# Swap by swap: a nanobody against a CdiI domain protein

The target is a CdiI immunity protein domain-containing protein from Streptosporangiaceae.

Target sequence: MHSPRENAEGNWSFLRTSVQYLALSAGDQLEWVGSMSVGVDELALYFDDAYSTAWRSRDTGWISEHLDSTLTDIDQMLISLTEEGPSAWTEDALHSHLKWEEIRRLAHHARALMPAQPWEE

Starting nanobody, numbered sequentially rather than by an antibody scheme: EVQLVESGGGVVQPGGSLRLSCAASGFTDPPPRMYWYRQAAGIERELIARITGNGGTDYVDSVKGRFTISRDNSENTMYLQMNSLRAEDTGLYYCAADPGISPDGRLHYYWGQGTLVTVSS

Modelled complex:
């Protein structure tokens, strides 16, 4: 049984990990999807799963306004890629599409705002 | 040491059911994502189902509606309930876990040894 605090810590860890995958270089992202035999969309699904529960950590104060804004921008970019259709979700697109490049930059910024264990600060 | 051990494979007639188990040990925290793959003779390993730490599930079309992935956090075990089995479901079934990126930035993947499912026609 997990306390609300432990659930918040778990949600933070999932969110941080998902952000770190989005911040990998395109080459490392391609290596990961190939090694796991998954599609490019796995990167987005990982983030979406974690982001959908991010508000459970919100009352802890761990998600600053700047981090929240950056995560929102990532989410909106992923929605925009979905609206473009299947061509935005190929391995070639992951490597060369400007929106994927921007997602990686945003994820780098978000990751810099996410210490591994904010509850110990 | 991290280990994933599959069990529950066997021989079954078409239309039958099997329940596979993947016992996970050695993880400090439950992995944020776990997966089932299958490998038929002469074919590369394919992803068939995944489950997240938040309980989200996803399946490839060929098994959707027939297979159900679940996990039991109290036993550190993932399951695959396979119903309405067909000859094309025959293969070696693997579980896999992605615990996220390690503190040193390296990608880590853990795989089981596989459990054989044979659907006799």
């Amino acid at each position: 049984m997990h306390s609300p605090r432990e659930n918040a810590e778990g949600n933070w860890s999932f969110l941080r990990t998902s952000v770190q995958y989005l911040a990998l270089s395109a080459g490392d992202q391609l290596e990961w999807v190939g090694s796991m035999s998954v599609g490019v969309d796995e990167l987005a699904l990982y983030f979406d799963d974690a982001y959908s529960t991010a508000w459970r950590s919100r009352d802890t104060g761990w998600i600053s306004e700047h981090l929240d804004s950056t995560l929102t921008d990532i989410d909106q970019m992923l929605i925009s890629l979905t609206e473009e259709g299947p061509s935005a979700w190929t391995e070639d697109a992951l490597h060369s599409h400007l929106k994927w490049e921007e997602i990686r930059r945003l994820a780098h910024h978000a990751r810099a705002l996410m210490p591994a264990q904010p509850w110990e600060e | 040491e991290v280990q994933l051990v599959e069990s529950g494979g066997g021989v079954v007639q078409p239309g039958g059911s099997l329940r596979l188990s993947c016992a996970a040990s050695g993880f400090t925290d439950p992995p944020p994502r776990m997966y089932w793959y299958r490998q038929a003779a002469g074919i590369e390993r394919e992803l068939i189902a995944r489950i997240t730490g938040n309980g989200g599930t996803d399946y490839v079309d060929s098994v959707k509606g027939r297979f159900t992935i679940s996990r039991d956090n109290s036993e550190n075990t993932m399951y695959l309930q396979m119903n309405s089995l067909r000859a094309e479901d025959t293969g070696l079934y693997y579980c896999a876990a992605d615990p996220g990126i390690s503190p040193d930035g390296r990608l880590h993947y853990y795989w089981g040894q596989g459990t054989l499912v044979t659907v006799s026609s």

Every structure and binding outcome here comes from computation, and none has been measured.

## 1. Arg50Tyr

The first swap replaces Arg50, a positive residue in the binder's CDR2 loop, with an aromatic tyrosine. The model cannot reliably place the starting design on the target, so the arginine's partners are unknown. The result is a predicted loss. The variant has no dependable placement either, leaving no contacts to explain why.

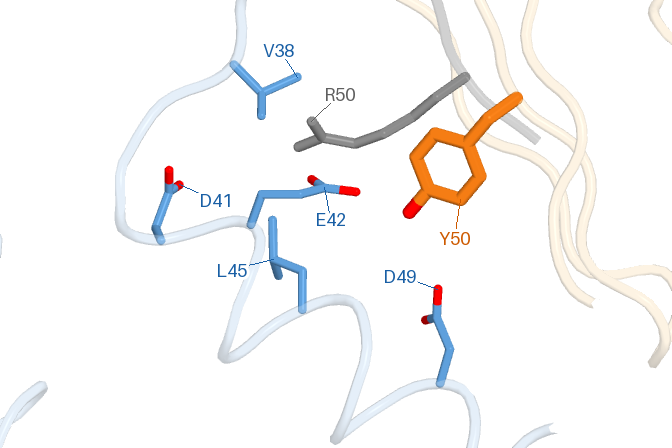
Arg50Tyr, with the old side chain in gray, the new one in orange, and target residues Val38, Asp41, Glu42, Leu45 and Asp49 in blue. In every panel, a dashed line is a polar contact in that particular model; the text follows the consensus of the predictions, so the two can differ.

## 2. Ile101Leu

Still on the starting design, Ile101 in the binder's CDR3, whose contacts are likewise unknown, becomes leucine. This swap is predicted to boost binding, and the variant becomes the running best.

The nanobody now settles into a definite position, with Leu101 against the target's Gln20, Tyr21 and Leu24. The two side chains are equal in size and similarly hydrophobic, so the benefit probably comes from shape.

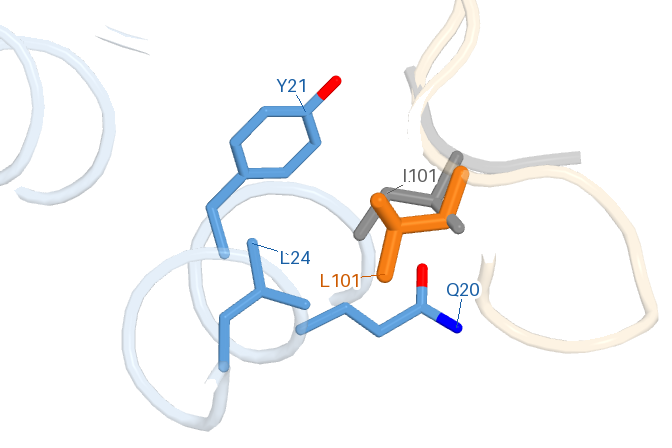
Ile101Leu beside the target's Gln20, Tyr21 and Leu24.

## 3. Tyr109Met

The binder's Tyr109, also in CDR3, rests against target residues Trp32, Ser35 and Met36 and hydrogen-bonds to Ser35. With methionine there, the design is much less likely to bind, by the model, and no reliable complex emerges. Methionine is hydrophobic but has neither a flat ring nor a hydroxyl, and either could matter along this helix.

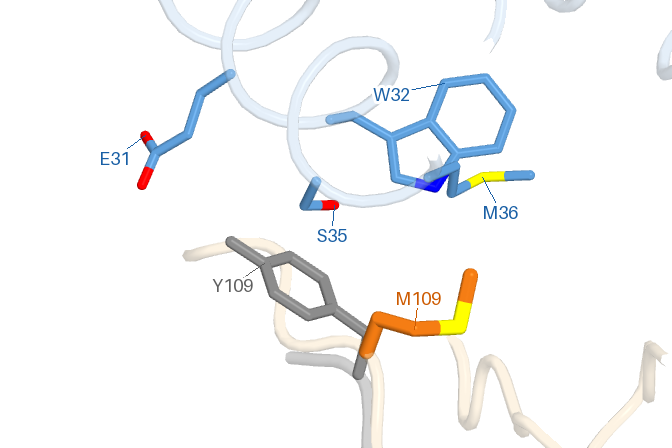
Tyr109Met with target residues Glu31, Trp32, Ser35 and Met36.

## 4. Tyr109His

Histidine offers a smaller, more polar ring where the binder's Tyr109 meets the target's Trp32, Ser35 and Met36. The predicted loss is large, and the binding position becomes uncertain. Apparently not just any ring will do: histidine may lack tyrosine's reach or its hydrophobic surface.

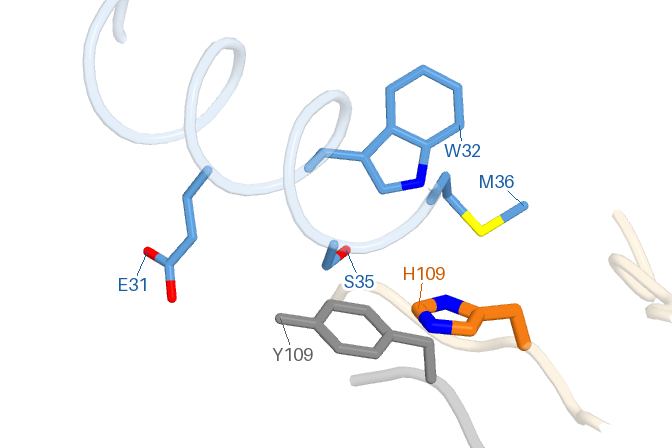
Tyr109His near Glu31, Trp32, Ser35 and Met36 of the target.

## 5. Arg50Pro

In the running best, the binder's Arg50 lies against the target's Glu42 and forms a salt bridge with it. Swapping in proline is expected to hurt. The model no longer settles on a complex. Proline removes the positive charge and also restricts the backbone, so either change could be responsible.

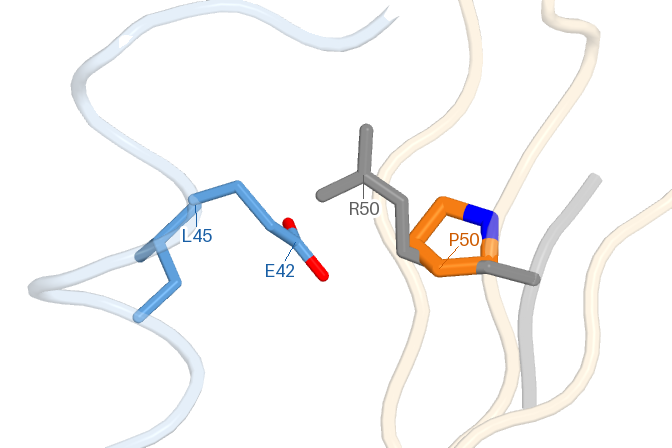
Arg50Pro with the target's Glu42 and Leu45.

## 6. Tyr35Glu

This step puts glutamate in place of Tyr35, a CDR1 residue that leans on the target's Met36. It is predicted to be very damaging, and the variant cannot be placed with confidence. A likely reason is that a carboxylate makes a poor partner for methionine while adding negative charge near an already acidic surface.

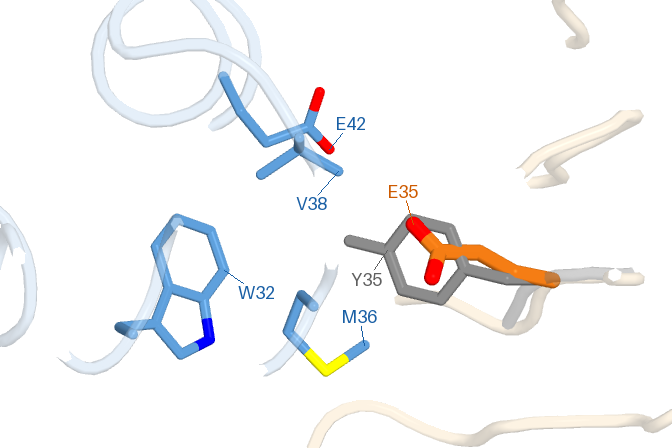
Tyr35Glu overlaid on the earlier design's pose, with target residues Trp32, Met36, Val38 and Glu42.

## 7. Leu101Met

The binder's Leu101, which touches the target's Gln20, Tyr21 and Leu24, changes to the longer, unbranched methionine. This is predicted to diminish binding sharply, leaving no clear binding position. Hydrophobicity alone seems insufficient here, and methionine may be too long or flexible to sit snugly.

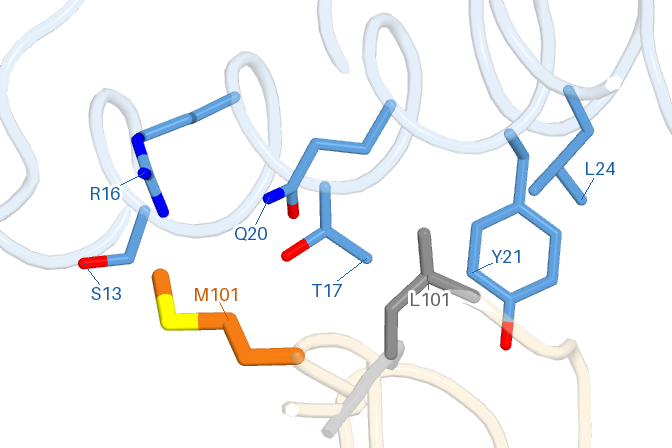
Leu101Met overlaid on the earlier design's pose, with target residues including Thr17, Gln20, Tyr21 and Leu24.

## 8. Arg50Phe

Phenylalanine replaces the binder's Arg50, the salt-bridge partner of the target's Glu42. A large predicted loss follows. There is no trustworthy structure to inspect, but a bulky, uncharged ring would presumably crowd the glutamate without offsetting its charge.

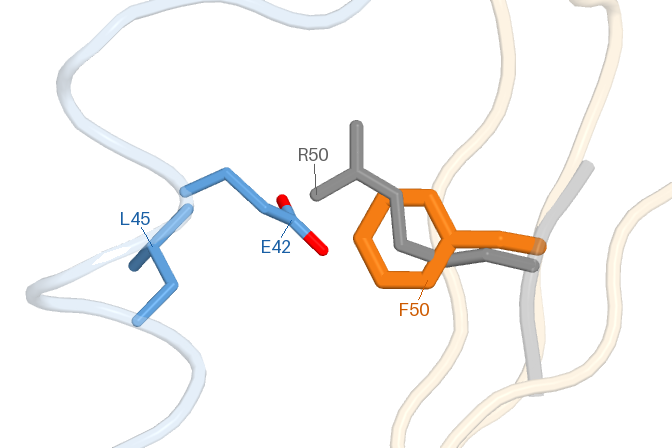
Arg50Phe beside target residues Glu42 and Leu45.

## 9. Arg33Lys

Arg33 in the binder's CDR1 forms salt bridges with the target's Glu42 and Asp49 and lies against its Tyr46. Lysine preserves the charge in a shorter side chain. The swap is expected to hurt badly, and the model loses its placement of the nanobody. Arginine's broad, flat guanidinium group can probably engage both acids in a way that lysine's single amine cannot.

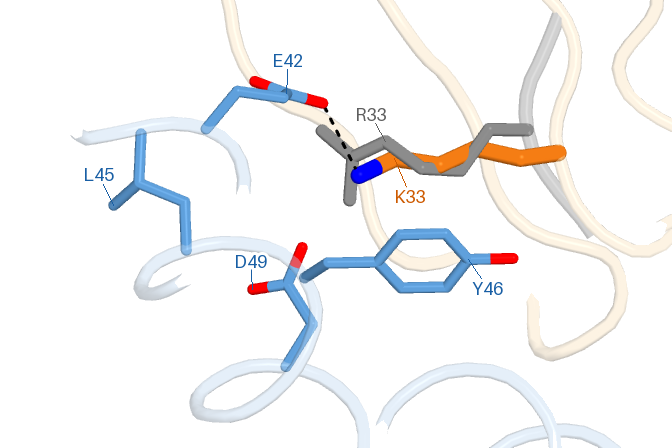
Arg33Lys among the target's Glu42, Leu45, Tyr46 and Asp49.

## 10. Arg50Lys

The same exchange now comes to the binder's Arg50, which pairs with the target's Glu42. It is predicted to be tolerated, with essentially no change, and the running best keeps arginine.

Lys50 retains both the close contact and the salt bridge with Glu42. Set beside the tyrosine, proline and phenylalanine variants, this suggests that positive charge is the main requirement here.

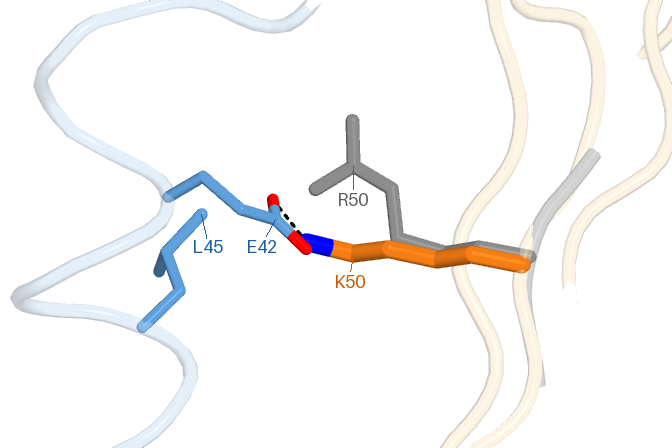
Arg50Lys with Glu42 and Leu45 of the target.

## 11. Arg33Pro

Proline takes the place of the binder's Arg33, which reaches target residues Glu42, Tyr46 and Asp49. By the model, this design is far less likely to bind, and it has no well-defined complex. Proline cannot form either salt bridge and may distort the CDR1 backbone as well.

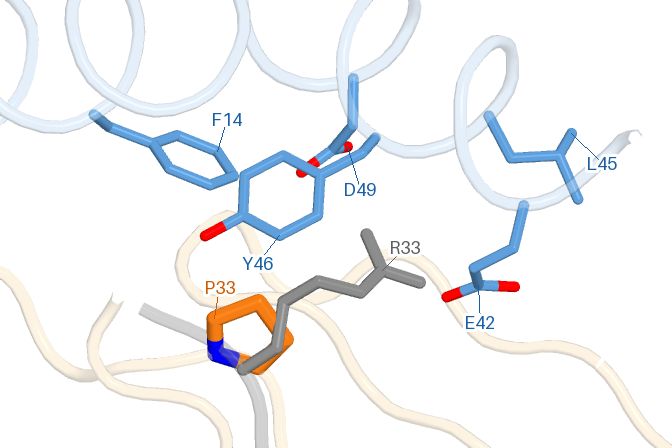
Arg33Pro with target residues Phe14, Glu42, Leu45, Tyr46 and Asp49.

## 12. Thr52Ser

Thr52 in the binder's CDR2 sits against the target's Phe14. Serine keeps its hydroxyl and drops its methyl group. The outcome is a large predicted gain, and Ser52 joins Leu101 in the running best.

Ser52 still touches Phe14. Elsewhere, the binder's Asp98 shifts a hydrogen bond from the target's Trp32 to Tyr46, and the binder's Arg50 packs less closely against the target's Glu42. Losing the methyl may let the nanobody seat itself more comfortably, though these contacts do not explain the size of the gain.

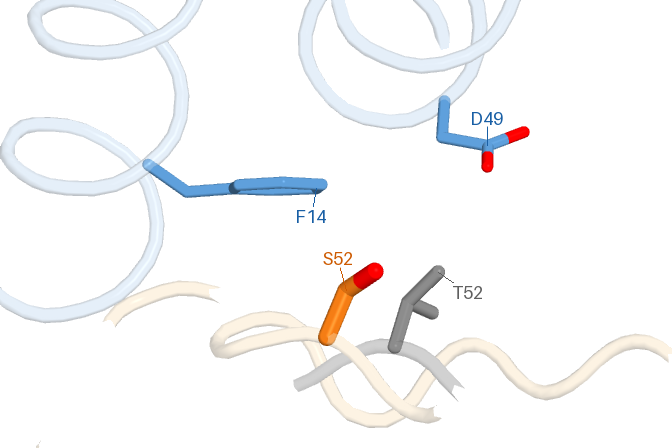
Thr52Ser beside the target's Phe14 and Asp49.

## 13. Asn54Ser

The binder's Asn54, in CDR2, touches the target's Phe14 and hydrogen-bonds to its Thr53 and the backbone of its Asp49. Shortening it to serine is predicted to be highly damaging.

Ser54 only grazes those residues, probably because it is too short to make the amide's bonds. The binder's Asp98 also switches back from the target's Tyr46 to Trp32, and the binder's Pro32 loses contact with the target's Thr17.

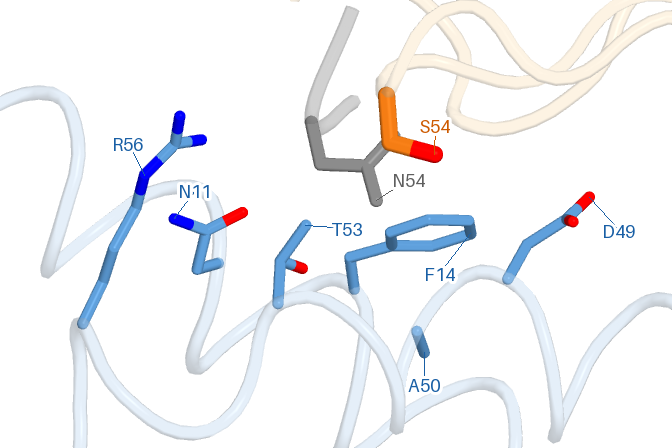
Asn54Ser with target residues including Phe14, Asp49 and Thr53.

## 14. Ala96Met

Ala96, at the base of the binder's CDR3, only brushes the target's Met36. Enlarging it to methionine is predicted to diminish binding, so alanine stays.

Met96 does press against Met36, and binder residues Leu47, Arg50 and Ser52 gain contacts with the target's Val38, Glu42 and Asp49, respectively. However, the binder's Pro32 and Leu107 leave the target's Thr17 and Asp28, and its Asp98 loses the hydrogen bond to the target's Tyr46. The added bulk may tighten one region at another's expense.

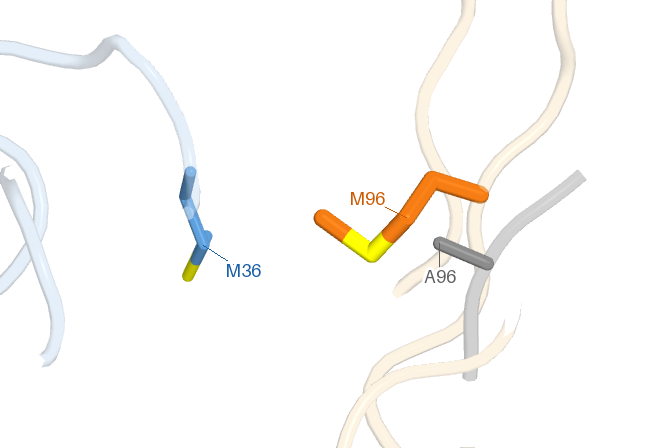
Ala96Met next to the target's Met36.

## 15. Tyr109Leu

Leucine replaces the binder's Tyr109, which covers target residues Trp32, Ser35 and Met36. The swap is expected to hurt considerably.

Leu109 keeps only the Met36 contact, and the hydrogen bond to Ser35 disappears. Packing elsewhere is reshuffled, with contacts both gained and lost. Together with methionine and histidine, leucine suggests that this site favors a large ring tipped with a hydroxyl.

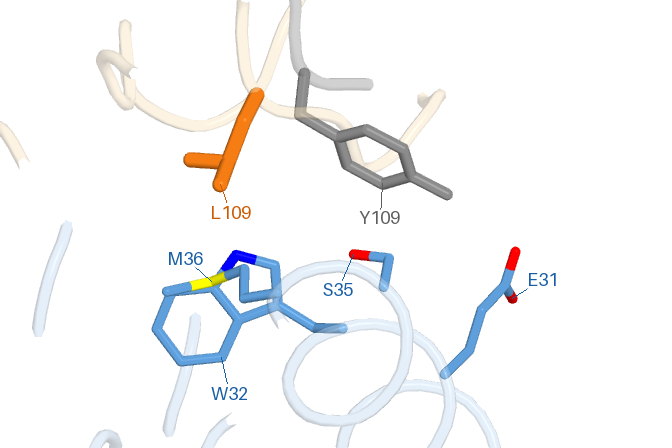
Tyr109Leu beside target residues Glu31, Trp32, Ser35 and Met36.

## 16. Ser52Tyr

The binder's Ser52, in contact with the target's Phe14, becomes tyrosine, putting one aromatic ring near another. This brings a steep predicted loss, with no reliable placement on the target. Since serine also outranks threonine, the simplest reading is that this position has very little room.

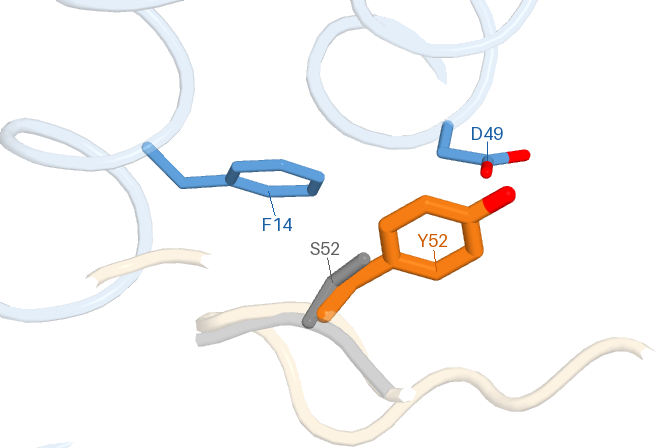
Ser52Tyr overlaid on the earlier design's pose, with the target's Phe14 and Asp49.

## 17. Gly53Val

Gly53 in the binder's CDR2 makes no consistent contact with the target. Swapping it for valine is predicted to be advantageous, and the variant becomes the running best.

Val53 nestles against the target's Phe14. Binder residues Tyr35 and Arg50 also gain packing against the target's Glu42, and the binder's Tyr37 against the target's Ser37. Meanwhile, the binder's Pro32 and Leu107 let go of the target's Thr17 and Asp28. Valine plausibly helps by covering more of the phenylalanine ring, and it may also stiffen the loop.

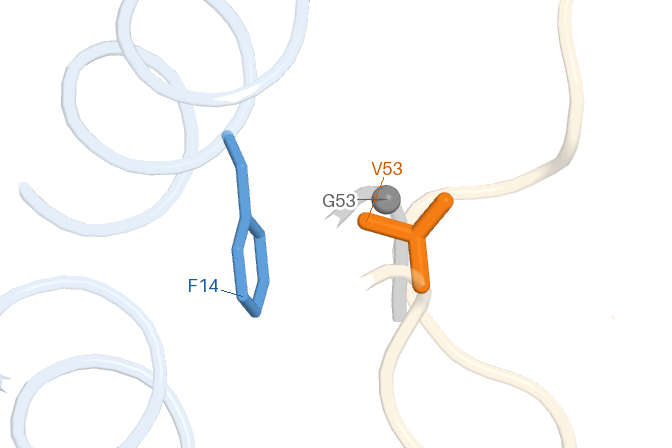
Gly53Val beside Phe14 of the target.

## 18. Leu101Val

The binder's Leu101 now rests on the target's Gln20 and Tyr21. Trimming it to valine is predicted to be about neutral, so the running best keeps leucine.

Val101 holds both contacts. The binder's Tyr109 moves its hydrogen bond from the target's Ser35 to Glu31, which the binder's Leu107 no longer packs against. A compact hydrophobic residue seems sufficient. The contacts do not explain isoleucine's poorer showing, though that comparison involves a different CDR2 sequence.

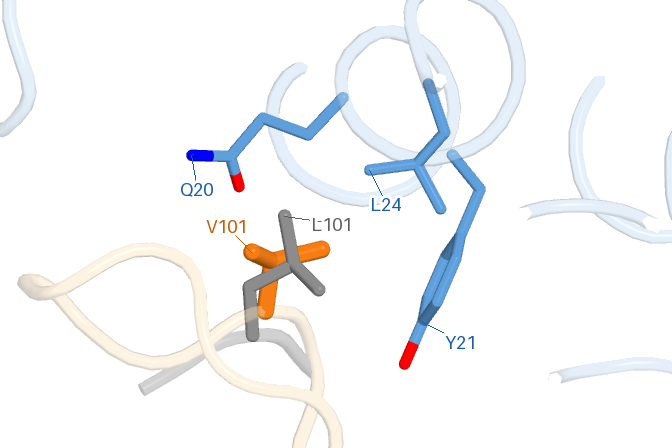
Leu101Val with the target's Gln20, Tyr21 and Leu24.

## What this target wants

The best design overall carries Thr52Ser/Gly53Val/Ile101Leu. By the model, it is far more likely to bind than the start, and its interface is predicted with confidence.

Final sequence: EVQLVESGGGVVQPGGSLRLSCAASGFTDPPPRMYWYRQAAGIERELIARISVNGGTDYVDSVKGRFTISRDNSENTMYLQMNSLRAEDTGLYYCAADPGLSPDGRLHYYWGQGTLVTVSS

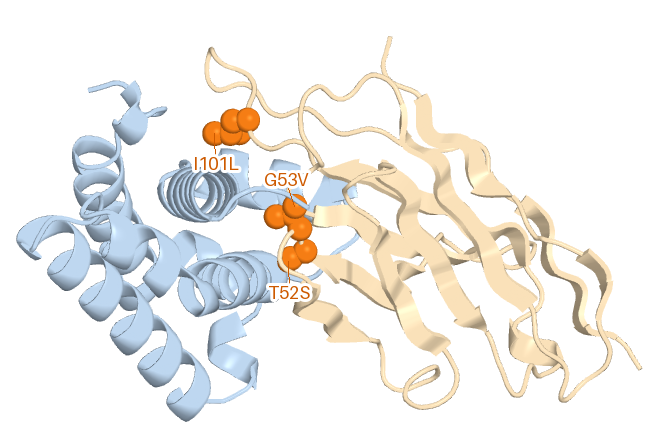
The whole final complex, with the target in pale blue, the binder in pale orange and the side chains that differ from the start as orange spheres.

The predictions favor positive charge opposite the target's Glu42 and Asp49. Binder position 33 calls for arginine, which spans both acids, while position 50 accepts arginine or lysine.

Around the target's Phe14, they favor a closely fitted CDR2: a small serine at 52, a hydrophobic valine at 53, and an asparagine at 54 to hydrogen-bond with the target's Thr53 and Asp49 backbone.

The target's Met36 is surrounded by the binder's aromatic Tyr35, Tyr37, Tyr109 and Trp111, and the swaps support keeping tyrosine at 35 and 109. Leucine or valine at binder position 101 suits the target's Gln20 and Tyr21. The binder's Asp98 hydrogen-bonds to the target's Tyr21, Trp32 and Tyr46, although no swap tests its importance.

In the binder, the predictions argue against uncharged residues at 33 and 50, glutamate at 35, extra bulk at 52 or 96, a shorter side chain at 54 or 109, and methionine or isoleucine at 101.